Side-chain replacements in a minibinder against an Ensifer phosphohydrolase

The target is a metal-dependent phosphohydrolase from Ensifer, or possibly one domain of it, and the binder is a helical miniprotein of 68 residues.

Target sequence: MEECAAARDVAAHAHSGQLDKAGDPYFHHCQRVADAVVGEKAKAVAFLHDVLEKSPGWTRDRLIETGFSPEVVCAVEMLTIQSGETKDALTLRAAKNPLSLVVKRADLQDNLEQLERLGRNGAEYRHRLQLLAQVSETKSMAPQSRNGDADSDDLD

Starting binder sequence: NEEYRRRRRRRLIRQIIRAIRRLRRLYEERGRSKGVRREETENEISYVEVLIIIRLRQLAQVIEEENQ

The predicted pose of the binder on its target:
């Protein structure tokens, strides 16, 4: 409970004066993403997900000093684009952490919905949502060790 | 327990006082700074202001728990 409320305060202050694609306060995007995820830590990560990218006064160390748990700070870092990183690479990296995965999915979905309301092309966001879906399916179908000389009729 | 809450309250008060002193120094530095230095000082001011807000809310919660 306290982490989510603290994260909301940070996001509201840090994004003050920042606008989204529709010209609305950027904080409203953060609130919608937080509303789309379940759990105190996931909601905290959702509020914070762009703070390190968009707010020069905030750093990893300042999130720690504020009192955010290592789990929350780590997930926020997993969501923060690195120098030279493509957005596809960021999306795949975010999928490696359970908190950043659910927040990234909600983030991509909100961006897609806002672009569609504006009548703009959302293909990039649909692509990245498909990347997340494919990675989830691949993990659930982890390859089994097998003897390749086994009867192939059993492989169907 | 009561001792844990007293220690937490004292820690929060100390943190708030340190943050207020830090903020005062930053306001003084802002008055003397230009360019990139002023931008960095403004960014730190913004951070410390939020930190104080969060610490005050934490303190209010501890005080409410003590009154139960």
């Amino acid at each position: 409970m306290e982490e989510c409320a603290a994260a909301r305060d940070v996001a509201a202050h840090a994004h003050s004066g920042q606008l989204d694609k529709a010209g609305d306060p950027y904080f409203h995007h953060c609130q919608r993403v937080a509303d789309a995820v379940v759990g105190e830590k996931a909601k905290a990560v959702a509020f914070l997900h762009d703070v390190l990218e968009k707010s020069p006064g905030w750093t990893r160390d300042r999130l720690i000093e504020t009192g955010f748990s290592p789990e929350v700070v780590c997930a926020v870092e997993m969501l923060t684009i690195q120098s030279g990183e493509t957005k596809d690479a960021l999306t795949l990296r975010a999928a490696k952490n359970p908190l950043s995965l659910v927040v990234k999915r909600a983030d991509l979905q909100d961006n897609l919905e806002q672009l569609e309301r504006l009548g703009r092309n959302g293909a990039e966001y649909r692509h990245r949502l498909q990347l997340l879906a494919q990675v989830s399916e691949t993990k659930s179908m982890a390859p089994q060790s097998r003897n390749g000389d086994a009867d192939s009729d059993d492989l169907d | 327990n009561e001792e844990y809450r007293r220690r937490r309250r004292r820690r929060l008060i100390r943190q708030i006082i340190r943050a207020i002193r830090r903020l005062r120094r930053l306001y003084e530095e802002r008055g003397r700074s230009k360019g990139v230095r002023r931008e960095e000082t403004e960014n730190e001011i913004s951070y410390v202001e939020v930190l104080i807000i969060i610490r005050l809310r934490q303190l209010a919660q501890v005080i409410e728990e003590e009154n139960q």

The site on the target spans a helical stretch from A5 to H13, a loop containing P56, G57 and W58, and helical residues R62, E65 and T66. The binder meets it mainly with its second helix. Replacements are always in the binder, and each step is compared with the working design, the best one so far. All structures and outcomes here are model predictions, untested by experiment.

The first step, N43->E, makes essentially no difference to the calculation. The binder's N43 rests against target P56 and G57, and the glutamate does the same. That bit of loop has no charged side chain to pair with, which may be why the added charge matters so little. N43 stays.

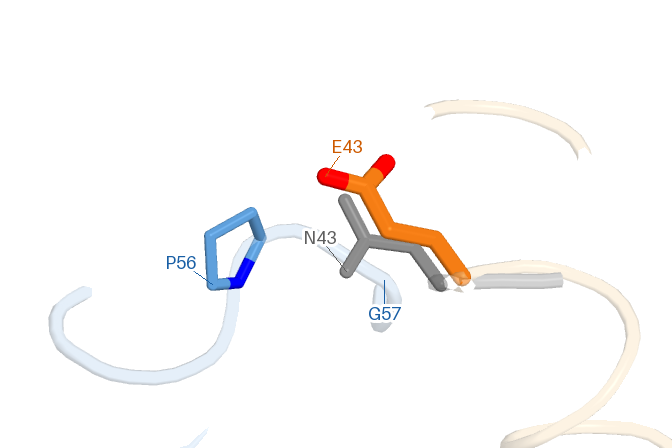
N43->E beside target P56 and G57, with the old side chain gray, the new one orange and target residues blue. Only one of the repeated predictions is pictured each time, with dashes for its possible hydrogen bonds; the text counts only contacts that most of the models share.

E44->A together with I54->H is strongly disfavored by the calculation. Binder E44 had formed a salt bridge with target R62, while I54 lay against target A6 and T66. The variant has no reliably placed complex. Losing a charge pair and putting a polar ring on a small, largely nonpolar patch could each contribute, and neither replacement is kept.

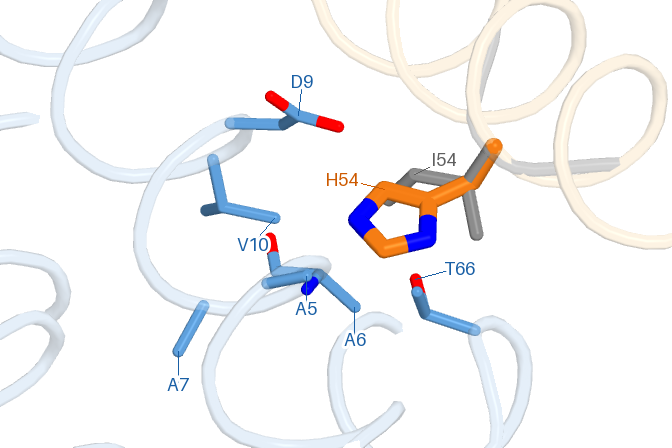
I54->H laid onto the earlier pose, near target A6, D9, V10 and T66.

With R57->H, the binder is less likely to bind, by the model. Its arginine had made a salt bridge with target D9. Histidine still hydrogen-bonds to D9 and also touches target M1, but it is shorter and mostly uncharged, so it is probably a poorer partner for the carboxylate.

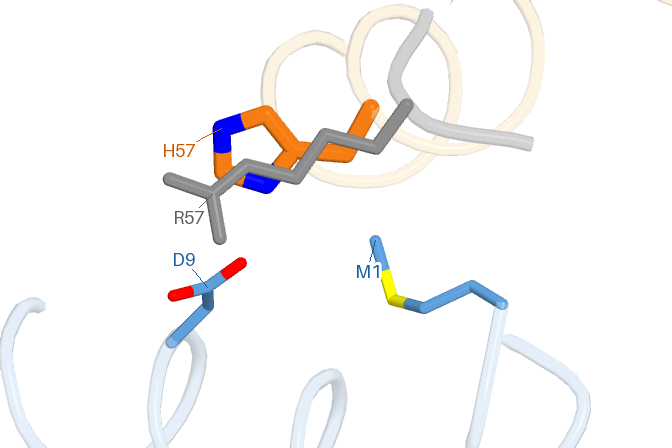
R57->H with target M1 and D9.

R57->A is disfavored as well. Alanine gives up the salt bridge to target D9 and finds no lasting contact in its place. Together with the histidine result, this suggests that a long, positive side chain suits the position, and the working design retains R57.

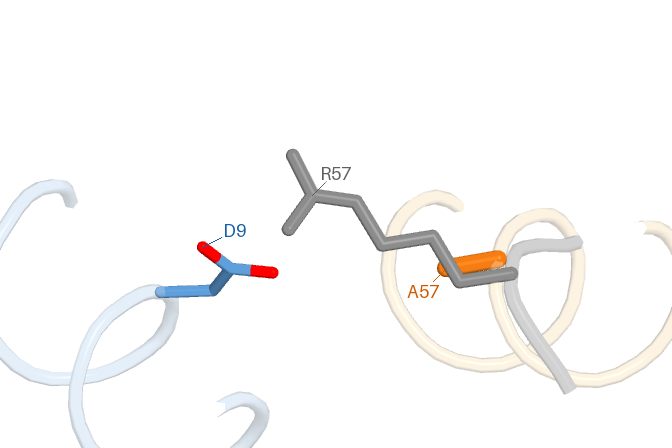
R57->A with target D9.

The next replacement, Y47->F, is favored by the calculation. The binder's tyrosine had packed against target W58, R62 and E65, hydrogen-bonding to E65 and to the backbone of R62. Phenylalanine keeps the packing without those bonds. A hydroxyl must shed water to enter an interface, and here its bonds may not repay that cost, while the ring alone covers the tryptophan and the nonpolar stems of the charged residues. F47 enters the working design.

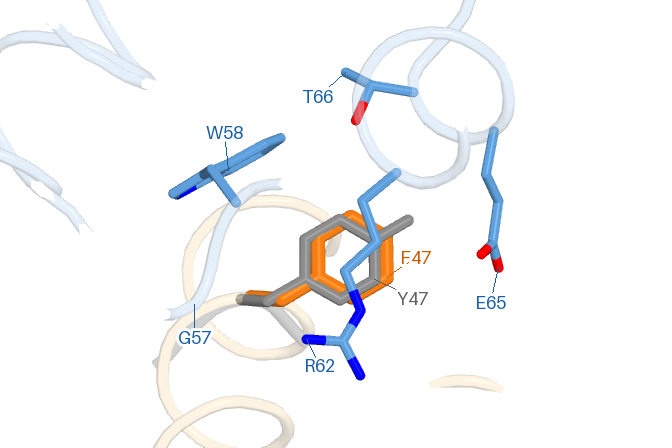
Y47->F among target G57, W58, R62, E65 and T66.

R55->Y leaves the prediction about level. Binder R55 had donated hydrogen bonds to the backbone of target E65 and T66. Tyrosine makes no persistent contact, and the binder's N43 also loses its packing on target P56. These interactions appear dispensable in this setting, but with nothing gained, R55 remains.

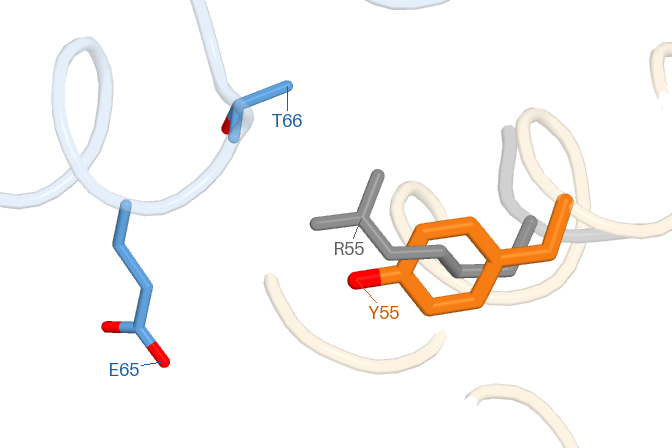
R55->Y near target E65 and T66.

Making N43->R, E44->K and V50->L at once is neither favored nor disfavored. The binder's new R43 only grazes target G57 and R62, and K44 has less contact with R62 than the glutamate did. L50 covers target V10, H13 and W58, as valine had. Elsewhere, binder L51 gains packing on target E65, and binder Q58 packs against and hydrogen-bonds to target E2. Gains and losses may cancel, and the working design is unchanged.

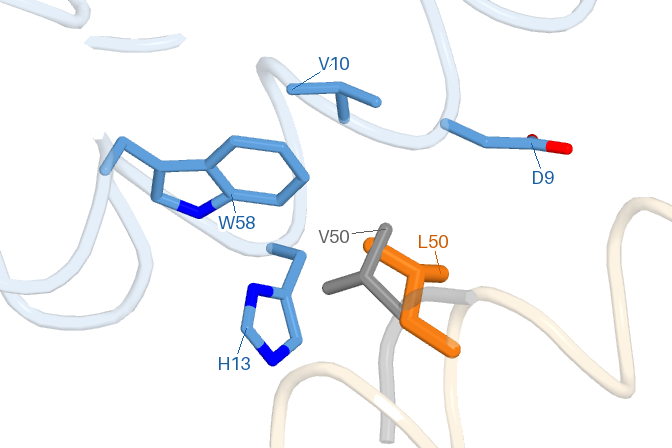
V50->L against target D9, V10, H13 and W58.

V50->A with I54->V makes the binder more likely to bind, by the model. Both side chains shrink. A50 keeps target H13 and W58 but gives up V10, and V54 rests on target A6 and T66, whereas I54 in the working design lay on A6 and D9. Meanwhile binder E49 gains packing on target H13, and binder I53 on D9 and H13. Smaller side chains may let the helix settle so that its neighbors reach the surface. The credit belongs to the pair, and both are carried forward.

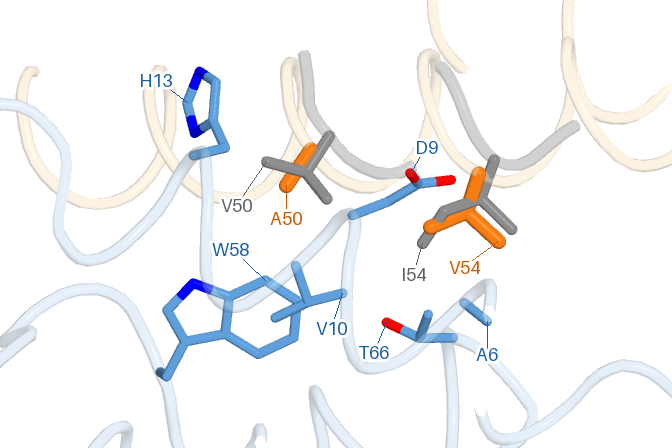
V50->A and I54->V with target A6, D9, V10, H13, W58 and T66.

The calculation strongly disfavors E49->R combined with R57->Y. Binder E49 had hydrogen-bonded to target H13, against which arginine merely packs. Y57 lies on target A5, A6 and D9 and escapes the like charge of target R8, but trades the D9 salt bridge for a hydrogen bond. Binder A50 and I53 move from target H13 to V10, binder S46 gains a hydrogen bond to target W58, and binder R22 loses its salt bridge to target E65. The new contacts seem not to compensate, which fits the earlier results at 57, although E49->R may share the cost. Both are dropped.

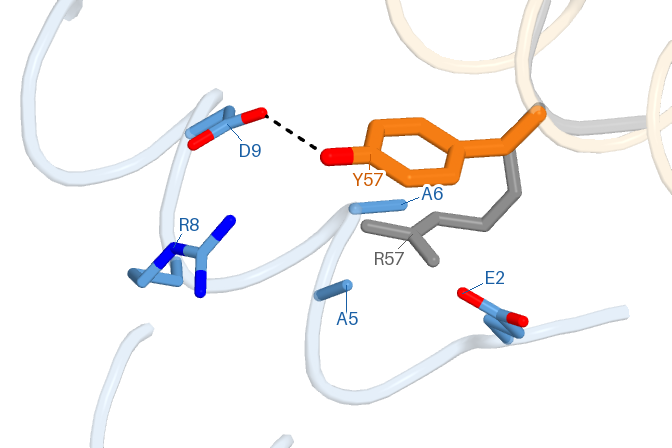
R57->Y near target E2, A5, A6, R8 and D9, with the old binder laid onto the new pose.

Pairing F47->L with R55->Y makes binding much less likely, by the model. The binder's F47 had covered target W58, R62 and E65, with R55 bonding to the nearby target backbone, and now no dependable pose emerges. Because R55->Y alone was neutral in an earlier design, suspicion falls on leucine, which is hydrophobic but lacks a broad, flat face. The pair is set aside.

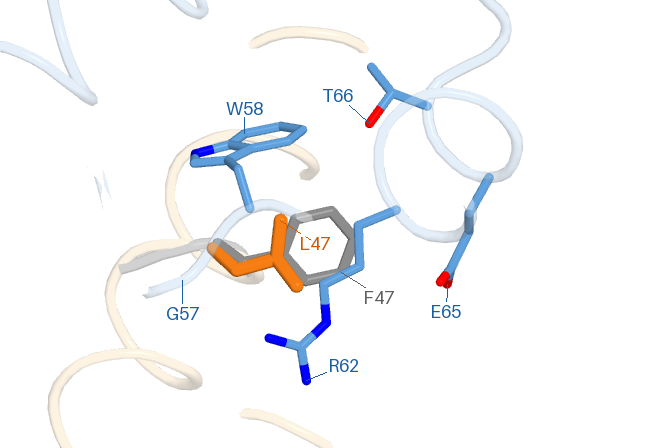
F47->L laid onto the earlier pose, near target G57, W58, R62, E65 and T66.

The combination of R8->E, E44->D and A60->S is favored. Binder D44 keeps the salt bridge to target R62, without the packing that the longer glutamate had added. Binder positions 8 and 60 have no regular target contact before or after. E8 could ease repulsion within the arginine-rich first helix, but the contacts do not explain the gain, and no replacement is isolated. All three join the working design.

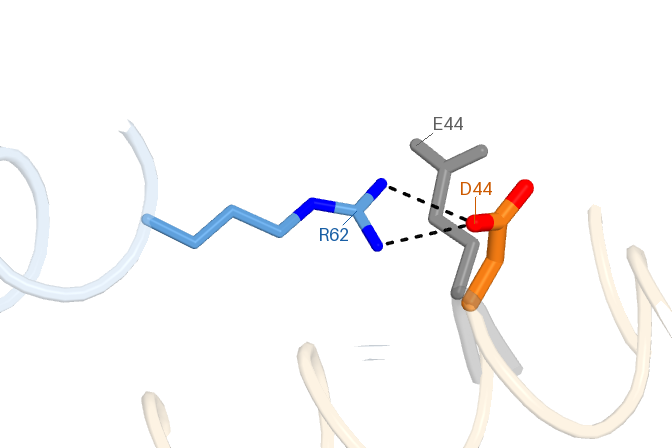
E44->D with target R62.

F47->Y, A50->P and Q61->M together are heavily disfavored. Binder F47 and A50 had flanked target W58, while Q61 only brushed target E2, and the model cannot place the variant with confidence. Tyrosine at 47 was compatible with the starting pose, so proline is the likelier cause: it lacks the backbone NH a helix needs and falls in the middle of the binding face. None is adopted.

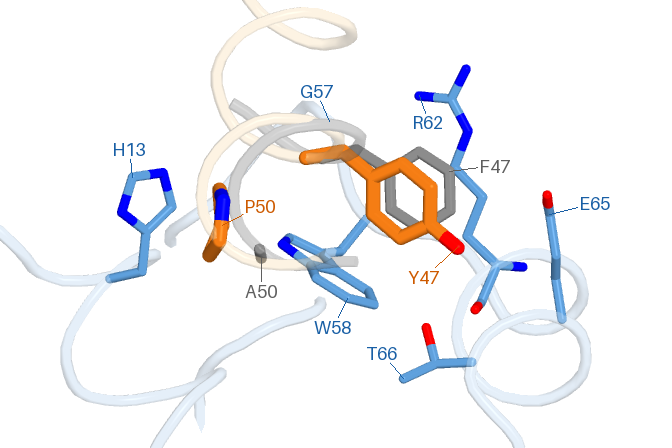
F47->Y and A50->P laid onto the earlier pose, near target H13, W58, R62 and E65.

With D44->A and I53->L, the binder is far less likely to bind, by the model. A44 loses the salt bridge and hardly reaches target R62. L53 keeps target H13 but loses the packing isoleucine had on D9, and the pose shifts. Alanine at 44 has now appeared in two poor variants, yet lysine there was part of a neutral one, so the lost salt bridge may not be the whole explanation. D44 and I53 stay.

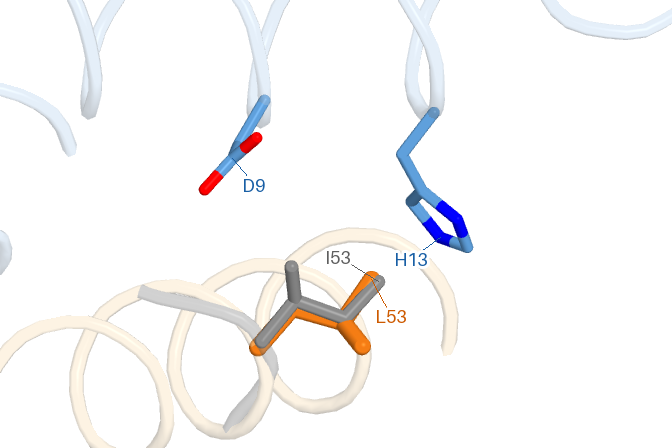
I53->L with target D9 and H13.

R22->K has little effect on the prediction. From the binder's first helix, R22 forms a salt bridge with target E65 but also sits close to the positive target R62. Lysine holds no steady contact, so an attraction and a repulsion may disappear together. The arginine is retained.

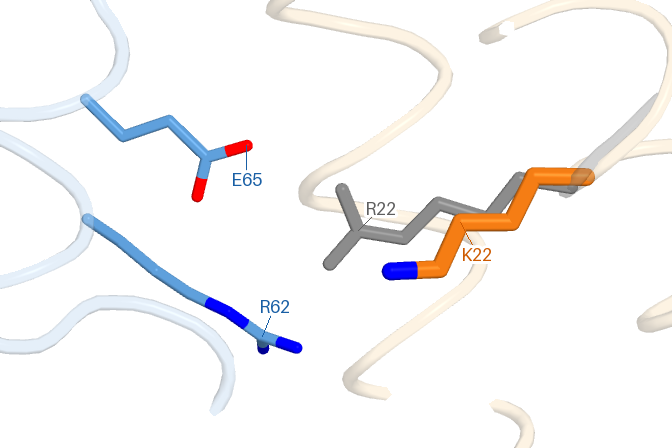
R22->K near target R62 and E65.

The calculation goes sharply against F47->Q, E49->K and Q61->L in combination. The binder loses its ring on target W58, R62 and E65 and its acidic partner for target H13, while position 61 had only a glancing contact with target E2. No trustworthy pose remains. The first two changes are the more plausible causes, and all three are discarded.

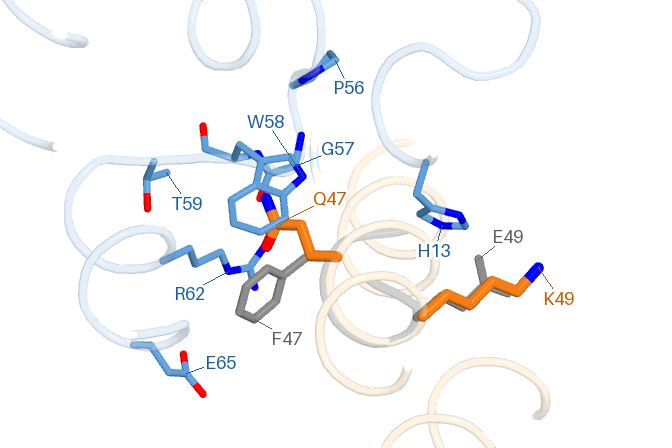
F47->Q and E49->K laid onto the earlier pose, near target H13, W58, R62 and E65.

Q61->N is about neutral. Like the glutamine, the shorter asparagine just skims target E2, which suggests that this position at the binder's edge contributes little. Q61 stays.

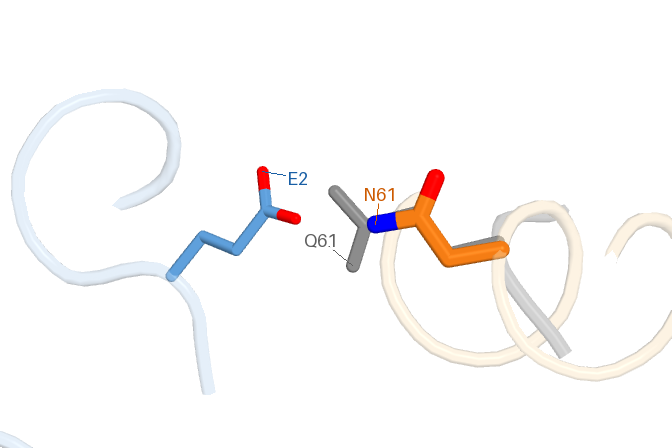
Q61->N beside target E2.

F47->D with R57->Q is far less likely to bind, by the model, and the binder takes a different pose. D47 leaves the patch of target W58, R62 and E65 to form a salt bridge with target K87. Q57 lies on target P56, whereas arginine had packed on A5 and paired with D9. Removing both the ring and the positive charge probably leaves too little to hold the original arrangement. The variant is not kept.

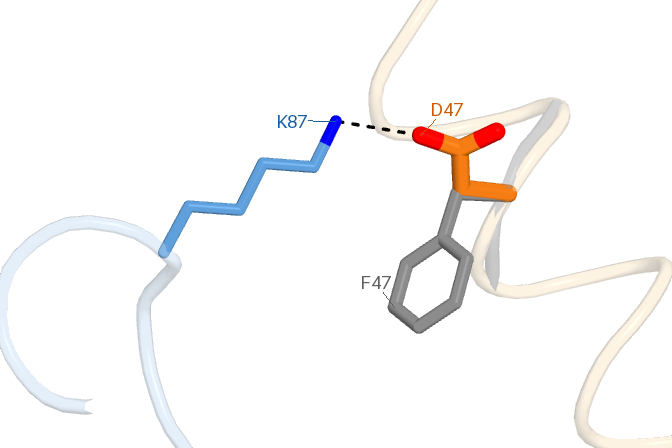
F47->D with target K87, the old binder laid onto the new pose.

F47->Q with E49->T is strongly disfavored by the calculation. Again the binder gives up its aromatic packing around target W58 and the glutamate that bonded to target H13, and its placement becomes uncertain. Here 49 carries no positive charge and 61 is untouched, so the loss of F47, E49 or both seems sufficient. Neither change is carried forward.

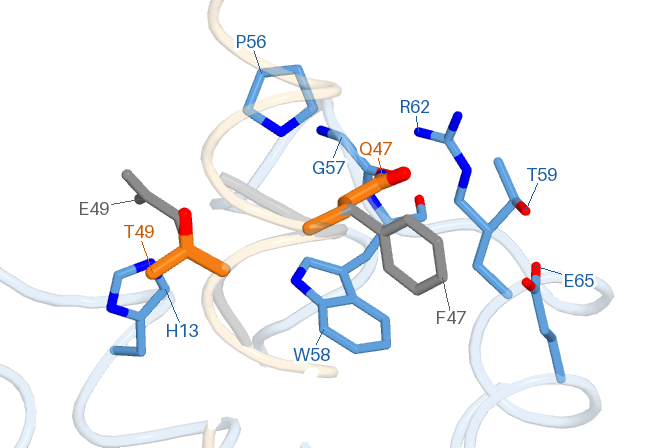
F47->Q and E49->T laid onto the earlier pose, near target H13, W58, R62 and E65.

The best design overall carries R8->E, E44->D, Y47->F, V50->A, I54->V and A60->S. The calculation favors it by a wide margin over the start and models its interface with confidence.

Final binder sequence: NEEYRRRERRRLIRQIIRAIRRLRRLYEERGRSKGVRREETENDISFVEALIIVRLRQLSQVIEEENQ

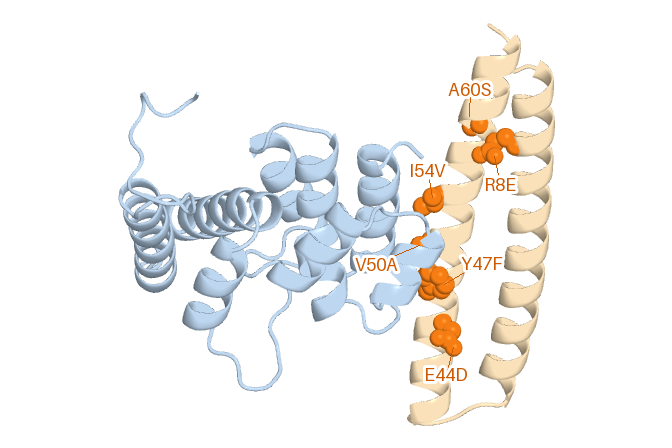
The final complex, with the target pale blue, the binder pale orange and side chains that differ from the start as orange spheres.

Against this target, the predictions favor a helix with an aromatic ring at binder position 47, phenylalanine over tyrosine, lying on target W58, R62 and E65. They also favor arginine at 57, paired with target D9. Between them, they prefer the small nonpolar pair A50 and V54, with A50 on target H13 and W58 and V54 on target A6 and T66. The favored design also has I53 on target D9 and H13, E49 bonded to H13, and an acidic residue at 44 facing target R62, though these were changed only alongside other positions.

Binder positions 22, 43, 55 and 61 each tolerate the single replacement tried. The clearest things to avoid, by the model, are giving up the ring at 47 or the arginine at 57. Proline at 50, histidine at 54, alanine at 44, leucine at 53 and replacements of E49 also warrant caution, with the caveat that each appears only in combinations that were disfavored as a whole.